The starting design is a nanobody that sits on a tail fiber assembly protein from Enterobacterales, mainly by way of its CDR3 loop. Every structure and outcome here is a computed prediction, judged at the interface rather than measured.

Target: MKMYKNFNKTDIEALSEKQRELKYNINASYLQDENGDDWYDLQKTFQPDTFKVMFDEKNTVVSIARDASTLFPLNCNIVELDSLPEGAENNGEWIFDGHQVVRGT

Starting nanobody: QVQLVESGGGLVQAGGSLRLSCAASGNIGKVYLLGWYRQTPGSQRELVATILESDSLEAGNTNYVDSVKGRFTISGDNAKNTVYLQMSSLKPEDTAVYYCNLLIKNTRGLFGLEYWGQGTQVTVSS

Here is the predicted structure of the unmutated complex.
Amino acid sequence: MKMYKNFNKTDIEALSEKQRELKYNINASYLQDENGDDWYDLQKTFQPDTFKVMFDEKNTVVSIARDASTLFPLNCNIVELDSLPEGAENNGEWIFDGHQVVRGT
Amino acid sequence: QVQLVESGGGLVQAGGSLRLSCAASGNIGKVYLLGWYRQTPGSQRELVATILESDSLEAGNTNYVDSVKGRFTISGDNAKNTVYLQMSSLKPEDTAVYYCNLLIKNTRGLFGLEYWGQGTQVTVSS
């Protein structure tokens, strides 16, 4: 199970020279997780047919996608899952419990 | 290029209401996040309210800073490419420059693009 926590905007000092050029020239915005992993690099490591689940600091599921490029996990976490329970969605009623998406109580 | 234009700021008495608008122009594409931030001199910009866009046709997941919960409402109008901040029960502490923020998917690459408006002043007198 691939899980990446606490994405935040990447500090200017941590950006590569190329990333800085794109930031200033075309307003590119970069995210890193708590280990310094770049979000756009991490996207390349996911399997195409898995679910990428975006959840917040309260473990509430806030977005779900098979295409990670549709997600921007600012102030959130990402987990890659092979399957979801029937009816799982980002309506505020679902949480990630550390292993799977479940209906919150 | 995307441009954001805020409007609706001004001077209002405590307890009053204002509605801020943020109109987006240009080719927006997929929106990741819409937000309102505010800033007073000498401080960092503070998140006020955000909408995390989703695949649903309804409003996305909303988030508010605790100090405005129950008083402010963020909403969007896809037909007008406009996001709103309805502010009620305004307090002198709400006095700030309010900025609209937009994060979109880059149509030419695999990274997000961030845009800010110029800001609109809100002043709440006691």
């Amino acid at each position: 199970m691939k899980m990446y926590k606490n994405f935040n905007k990447t500090d200017i000092e941590a950006l590569s020279e190329k990333q800085r050029e794109l930031k200033y020239n075309i307003n590119a915005s970069y995210l890193q997780d708590e280990n310094g992993d770049d979000w756009y690099d991490l996207q390349k490591t996911f399997q195409p047919d898995t679910f990428k689940v975006m959840f917040d600091e309260k473990n509430t599921v806030v977005s779900i996608a098979r295409d990670a490029s549709t997600l921007f996990p600012l102030n959130c976490n990402i987990v890659e899952l092979d399957s979801l329970p029937e009816g799982a969605e980002n309506n505020g009623e679902w949480i990630f419990d550390g292993h799977q998406v479940v209906r919150g109580t | 290029q995307v441009q954001l234009v805020e409007s609706g700021g001004g001077l209002v008495q405590a307890g009053g209401s204002l509605r801020l608008s943020c109109a987006a122009s240009g080719n927006i594409g997929k929106v990741y996040l819409l937000g309102w931030y505010r800033q007073t001199p000498g401080s960092q910009r503070e998140l006020v309210a955000t909408i995390l866009e989703s695949d649903s046709l309804e409003a996305g997941n909303t988030n508010y800073v605790d100090s405005v919960k129950g008083r402010f409402t963020i909403s969007g109008d896809n037909a007008k490419n406009t996001v709103y901040l309805q502010m009620s029960s305004l307090k002198p502490e709400d006095t700030a420059v309010y900025y609209c923020n937009l994060l979109i998917k880059n149509t030419r690459g695999l990274f997000g693009l961030e845009y800010w408006g110029q800001g609109t002043q809100v002043t709440v007198s006691s």

Numbering runs sequentially along each chain, with no antibody scheme. In CDR3, Phe111 nestles among the target's Leu22, Ile26, Ala28 and Tyr40. Gly112 and Glu114 pair their backbones with the target's Ser29 and Asn27, and Glu114 forms a salt bridge with its Lys9. CDR1 lies along target residues Ser69 to Phe72. Each mutant edits the template, the best nanobody so far.

What happens if we change leucine 52 to tyrosine and tyrosine 115 to aspartate? Leu52 rests against the target's Met54 and Val62, and Tyr115 against its Asn27.

Result: The mutant is far inferior by the score. Tyr52 hydrogen-bonds to the target's Asn90, while Asp115 only grazes its Lys9. The pose shifts and CDR1 loses contacts, which the new bond apparently cannot repay.

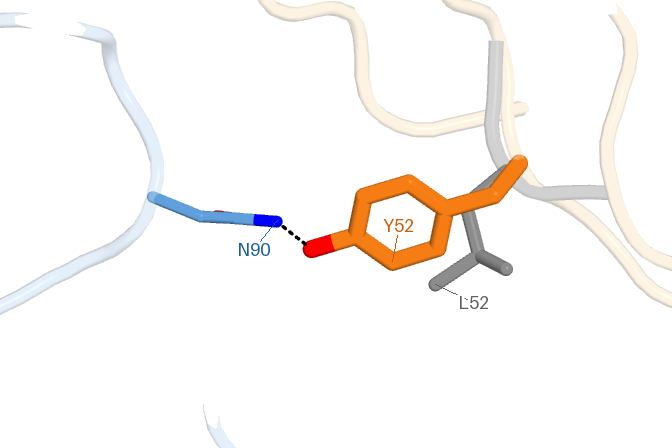
Leucine 52 to tyrosine near target Asn90, with the old binder laid onto the new pose, the old side chain gray, the new one orange and the target's residues blue. Only one of the repeated predictions is pictured each time, with dashes for its possible hydrogen bonds; the text follows the consensus of the predictions, so the two can differ.

How about leucine 103 to aspartate with tyrosine 115 to asparagine? Leu103 leans on the target's Phe72, and Tyr115 on its Asn27.

Result: By the score this is far inferior, and the nanobody cannot be placed reliably. A charge beside an aromatic ring may be costly, though either edit could be responsible.

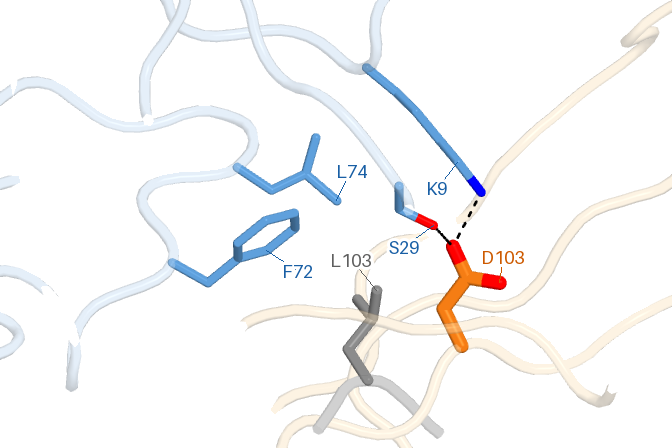
Leucine 103 to aspartate, with target Lys9, Ser29, Phe72 and Leu74.

Suppose we take lysine 30 to arginine and leucine 113 to asparagine? These touch the target's Thr70 and Ile26, respectively.

Result: The score rates the mutant far inferior, and no trustworthy pose emerges. Arginine keeps the charge, so the likelier problem is a polar amide facing the oily Ile26.

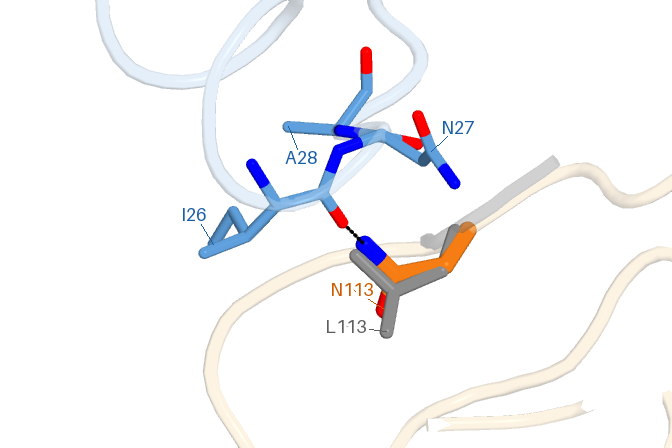
Leucine 113 to asparagine, with target Ile26, Asn27 and Ala28.

What follows from threonine 107 to proline and arginine 108 to glycine? Thr107 has no lasting partner, and Arg108 just brushes the target's Ile26.

Result: This mutant is superior by the score and becomes the template. Neither new residue holds a steady contact, and Tyr115 leaves the target's Asn27, so contacts do not explain the gain. Proline restricts the backbone while glycine permits unusual angles, and together they may favor a useful turn.

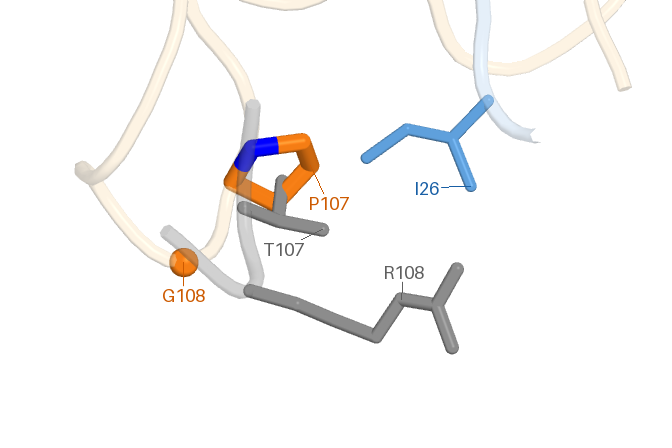
Threonine 107 to proline and arginine 108 to glycine, with target Ile26.

What do leucine 110 to phenylalanine and glycine 112 to arginine do? Leu110 skims the target's Tyr40, while the Gly112 backbone bonds to its Ser29 and Tyr40.

Result: The pair is inferior by the score. Phe110 settles against Tyr40, and Arg112 keeps the backbone bonds while reaching the target's Ser69, Thr70 and Phe72. But the nanobody's Tyr32 loses its hold on target Ser69 and Leu71, suggesting that the arginine competes for an occupied surface.

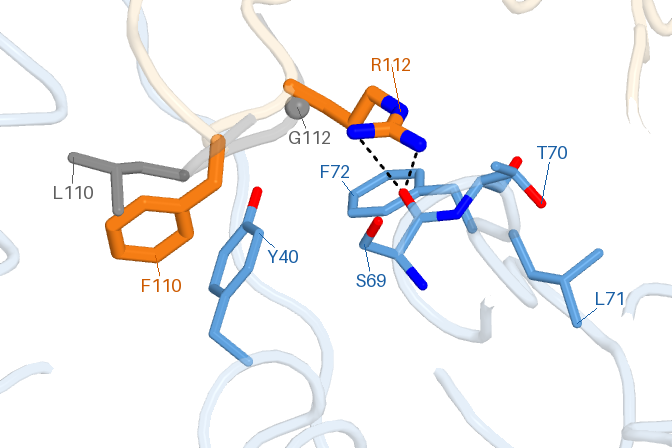
Leucine 110 to phenylalanine and glycine 112 to arginine, with target Tyr40 and Ser69 to Phe72.

Where do lysine 105 to isoleucine and asparagine 106 to leucine take us? Lys105 lies against the target's Ser69, and Asn106 has no regular contact.

Result: By the score the mutant is far superior, and it becomes the template, carrying Pro107 and Gly108 forward. Ile105 fits against the target's Thr70 and Phe72, while Leu106 grazes its Ser69. A branched hydrocarbon plausibly suits that methyl group and ring, though the edits share the credit.

The pose also shifts. Tyr32 gives up contacts, while the nanobody's Val31, Tyr37 and Leu47 meet the target's Thr70, Lys9 and Asn75, respectively. CDR2 now runs alongside the target strand containing Ile64.

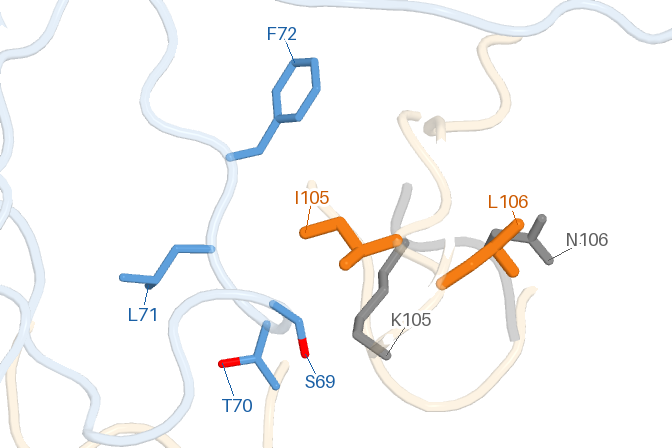
Lysine 105 to isoleucine and asparagine 106 to leucine, with target Ser69 to Phe72.

What about glutamate 58 to glutamine and phenylalanine 111 to tyrosine? Glu58 touches the target's Phe51 and Ala65, pairs backbones with Ile64 and forms a salt bridge with Arg66. Phe111 now sits among the target's Leu22, Ile26, Ala28 and Tyr30.

Result: This one is far inferior by the score. Tyr111 keeps the same neighbors, but Gln58 contacts only the target's Ser63, and the nanobody's Ala59 loses its backbone bond to Ile64. Removing the charge probably loosens CDR2.

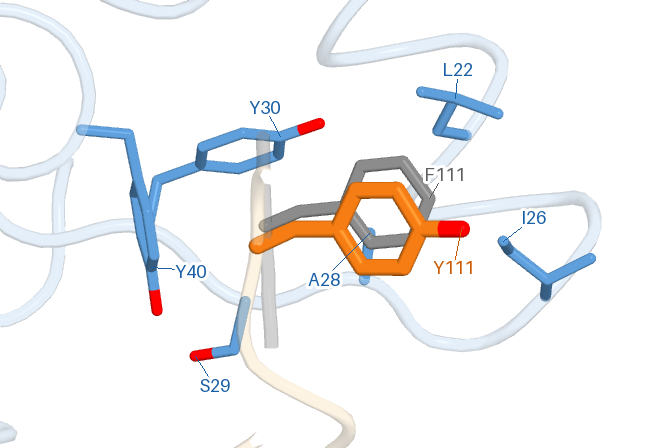
Phenylalanine 111 to tyrosine, with target Leu22, Ile26, Ala28 and Tyr30.

And if glutamate 58 to glutamine comes with glutamate 114 to aspartate? Glu58 holds the target's Ile64 and Arg66, while Glu114 engages its Lys9, Asn27 and Ser29.

Result: The score puts the mutant far inferior to the template. Asp114 retains its contacts and adds a hydrogen bond to Ser29. Gln58 again loses the salt bridge and strand pairing, making it the stronger suspect.

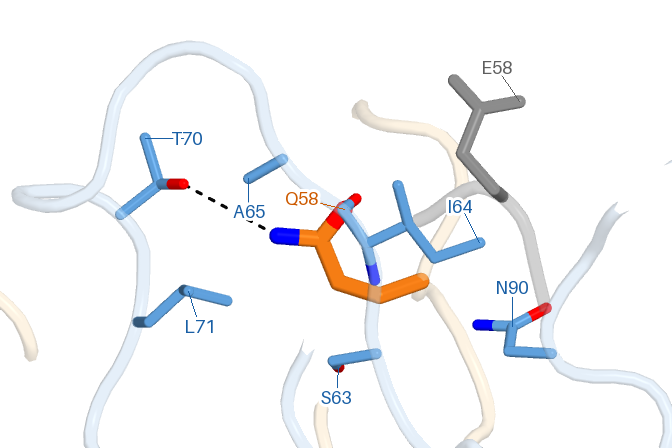
Glutamate 58 to glutamine, with target Ser63, Ile64, Ala65 and Asn90 and the old binder laid onto the new pose.

What comes of serine 54 to arginine and leucine 110 to aspartate? Ser54 lightly touches the target's Thr70, and Leu110 skims its Tyr30, Tyr40 and Lys44.

Result: We get a far inferior design by the score. Arg54 hydrogen-bonds to the target's Ser63, Ile64 and Thr70, and Asp110 forms a salt bridge with Lys44. Yet the nanobody's Leu47, Ser56 and Glu58 all lose contacts, so the new bonds seem to come at the expense of fit.

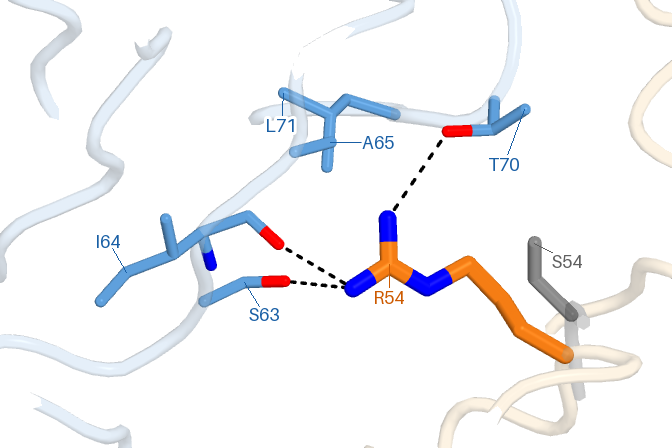
Serine 54 to arginine, with target Ser63, Ile64 and Thr70.

How do leucine 33 to isoleucine and glycine 112 to tyrosine fare? Leu33 brushes the target's Phe72, and Gly112 bonds through its backbone to target Ser29 and Tyr40.

Result: By the score, they are far inferior. Ile33 grazes the target's Thr70. Tyr112 keeps the backbone bonds, lodges among target Tyr40, Leu71 and Phe72, and adds hydrogen bonds, including one to Gln43. However, the pose shifts, and the nanobody's Val31, Leu47 and Ser56 lose contacts. The ring may act as a wedge.

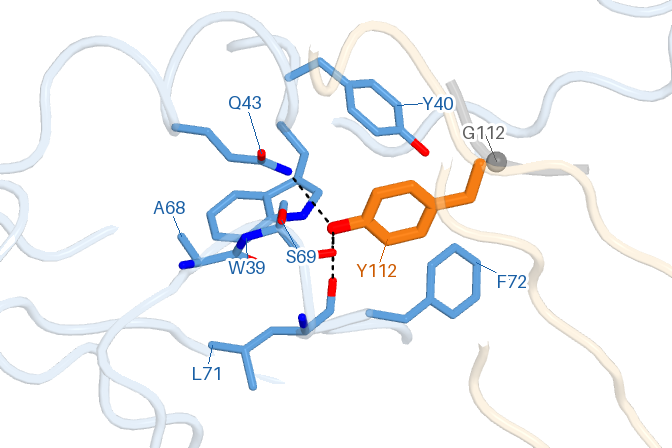
Glycine 112 to tyrosine, with target Tyr40, Gln43, Leu71 and Phe72.

What if serine 56 to glutamate accompanies phenylalanine 111 to tyrosine? Ser56 rests on the target's Thr70, and Phe111 fills the patch around its Leu22 and Ile26.

Result: The mutant is about level by the score, and the template stays. Both new residues keep the old contacts. Tyr111 thus looks tolerated, which further implicates Gln58 in their earlier pairing.

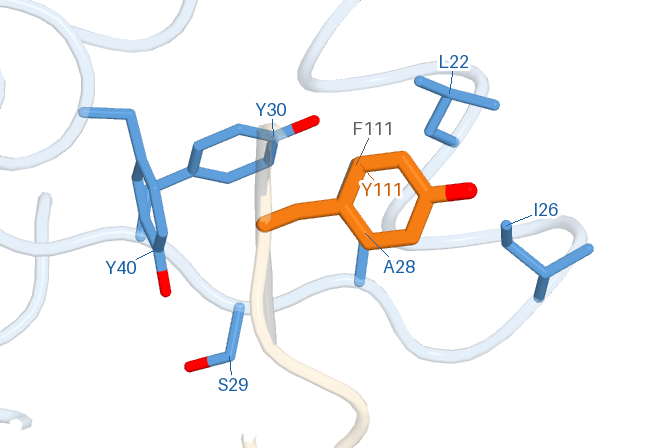
Phenylalanine 111 to tyrosine, with target Leu22, Ile26, Ala28 and Tyr30.

Where do we land with glutamate 58 to aspartate and leucine 110 to tyrosine? Glu58 grips the target's Ile64 and Arg66, while Leu110 sits loosely by its Tyr30, Tyr40 and Lys44.

Result: The score finds this far inferior. The pose shifts, Asp58 has no steady partner, and Tyr110 merely brushes Tyr40. Glutamine keeps the length and aspartate the charge, so position 58 appears to need both.

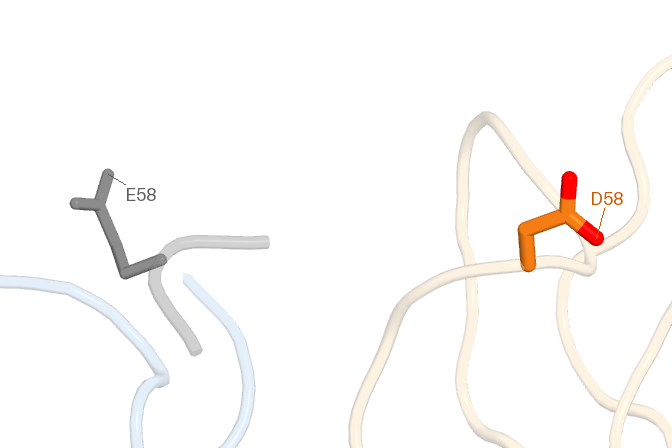
Glutamate 58 to aspartate, with the old binder laid onto the new pose and no target residue close enough to draw.

What would serine 54 to glutamine and alanine 59 to lysine do? Ser54 grazes the target's Thr70. Ala59 pairs backbones with the target's Ile64 and touches its Glu89.

Result: The combination is far inferior by the score. Gln54 hydrogen-bonds to target Ser63 and Thr70, but Lys59 loses its footing instead of pairing with Glu89. A long side chain may not fit where the backbones meet.

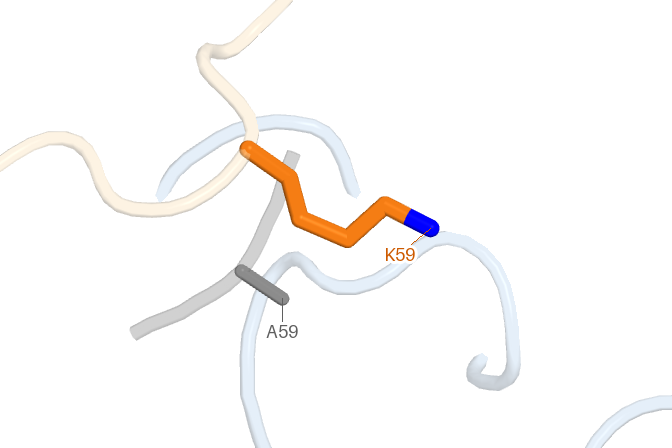
Alanine 59 to lysine, with the old binder laid onto the new pose and no target residue within drawing range.

How about glycine 109 to threonine with leucine 113 to threonine? Gly109 skims the target's Tyr40, and Leu113 leans on its Ile26.

Result: This mutant comes out far inferior by the score, in a shifted pose. Thr109 only brushes Ile26, and Thr113 leaves it to graze target Asn27 and Ser29. Like asparagine, threonine is probably too small and polar at 113, though losing the flexible glycine could also matter.

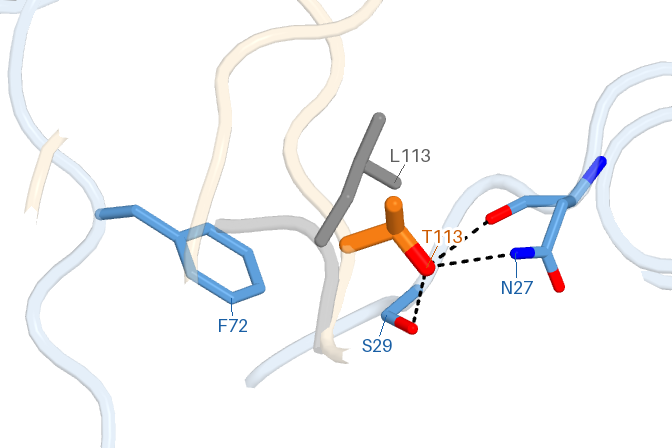
Leucine 113 to threonine, with target Asn27, Ser29 and Phe72 and the old binder laid onto the new pose.

Suppose we change serine 56 to lysine and leucine 57 to phenylalanine? Ser56 meets the target's Thr70, and Leu57 lightly touches its Ser63, Ile64, Ala65 and Leu71.

Result: By the score the design is far inferior. Neither new residue holds the target, and the nanobody's Val31, Tyr37 and Leu47 lose contacts. Since glutamate seems tolerated at 56, the positive charge or the ring at 57 is a likelier cause than length at 56.

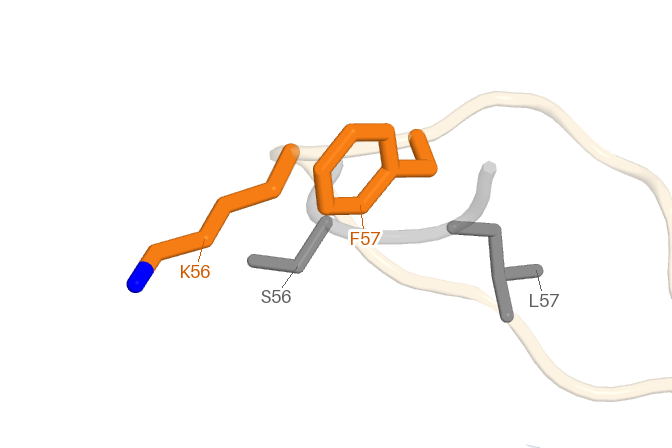
Serine 56 to lysine and leucine 57 to phenylalanine, with the old binder laid onto the new pose and no target residue near enough to draw.

What happens with serine 54 to glutamine and leucine 110 to phenylalanine? Ser54 is in slight contact with the target's Thr70, and Leu110 with its Tyr30, Tyr40 and Lys44.

Result: The score ranks them far inferior. Both new residues make only glancing contacts, while the nanobody's Val31, Leu47 and Ser56 lose theirs. Extra bulk may disturb the seating, but the contacts do not single out either edit.

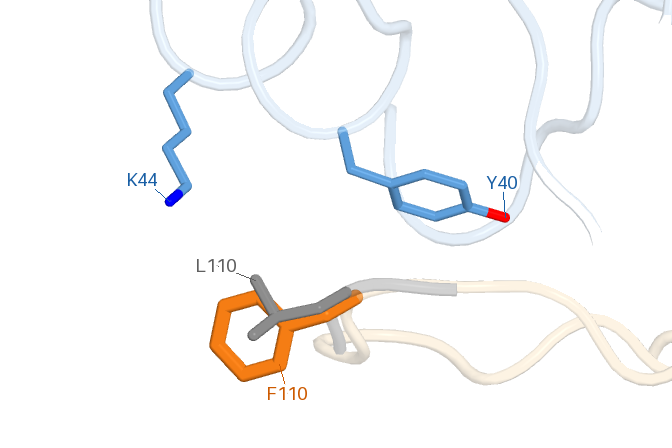
Leucine 110 to phenylalanine, with target Tyr40 and Lys44.

What do we expect from glycine 112 to serine and leucine 113 to phenylalanine? Gly112 bonds to the target's Ser29 and Tyr40, and Leu113 rests against its Ile26.

Result: The mutant is far inferior by the score. Ser112 still bonds to both partners and Phe113 still meets Ile26, though the nanobody's Ser56 leaves target Thr70. These modest changes do not explain so large a drop.

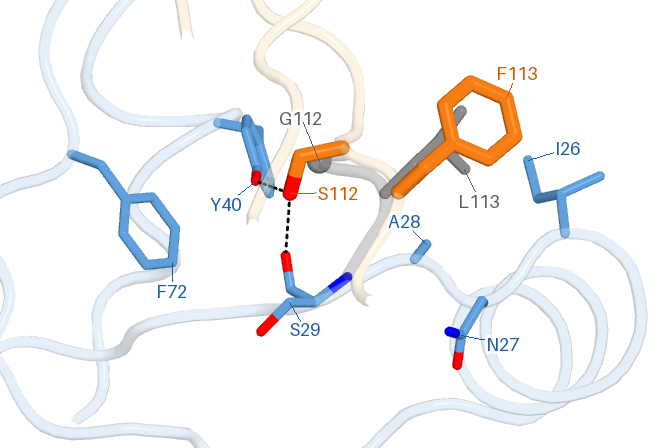
Glycine 112 to serine and leucine 113 to phenylalanine, with target Ile26, Ser29 and Tyr40.

The best design overall carries threonine 107 to proline, arginine 108 to glycine, lysine 105 to isoleucine and asparagine 106 to leucine. It is far superior to the start by the score, with a confidently predicted interface.

Final nanobody: QVQLVESGGGLVQAGGSLRLSCAASGNIGKVYLLGWYRQTPGSQRELVATILESDSLEAGNTNYVDSVKGRFTISGDNAKNTVYLQMSSLKPEDTAVYYCNLLIILPGGLFGLEYWGQGTQVTVSS

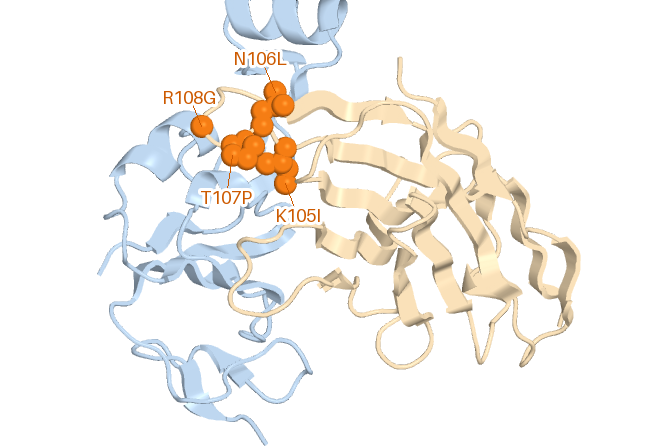
The whole final complex, with the target pale blue, the binder pale orange and side chains that differ from the start as orange spheres.

So what does this target want? The predictions favor nonpolar Leu103 and Ile105 against its Phe72, followed by a loop in which Pro107 touches its Thr70 and Gly108 bonds to its Ser69. They favor an aromatic ring at 111 for the target's Leu22 and Ile26 patch, glycine at 112 and leucine at 113. An acidic residue at 114 meets the target's Lys9, while the nanobody's backbone pairs with target Asn27 and Ser29.

In CDR2, the predictions favor glutamate at 58, reaching the target's Arg66, and a small alanine at 59, with both backbones bonded to its Ile64. The framework helps too, with Tyr37 bonding to target Lys9, Thr62 to Asn90, and Asp66 and Lys69 forming salt bridges with target Lys58 and Asp56.

Because edits come in pairs, blame is provisional. Still, the predictions argue against polar residues at 103 and 113, shortening or neutralizing Glu58, and enlarging positions 54, 59 or 112. New hydrogen bonds seem to be worth little when they unseat the rest of the interface.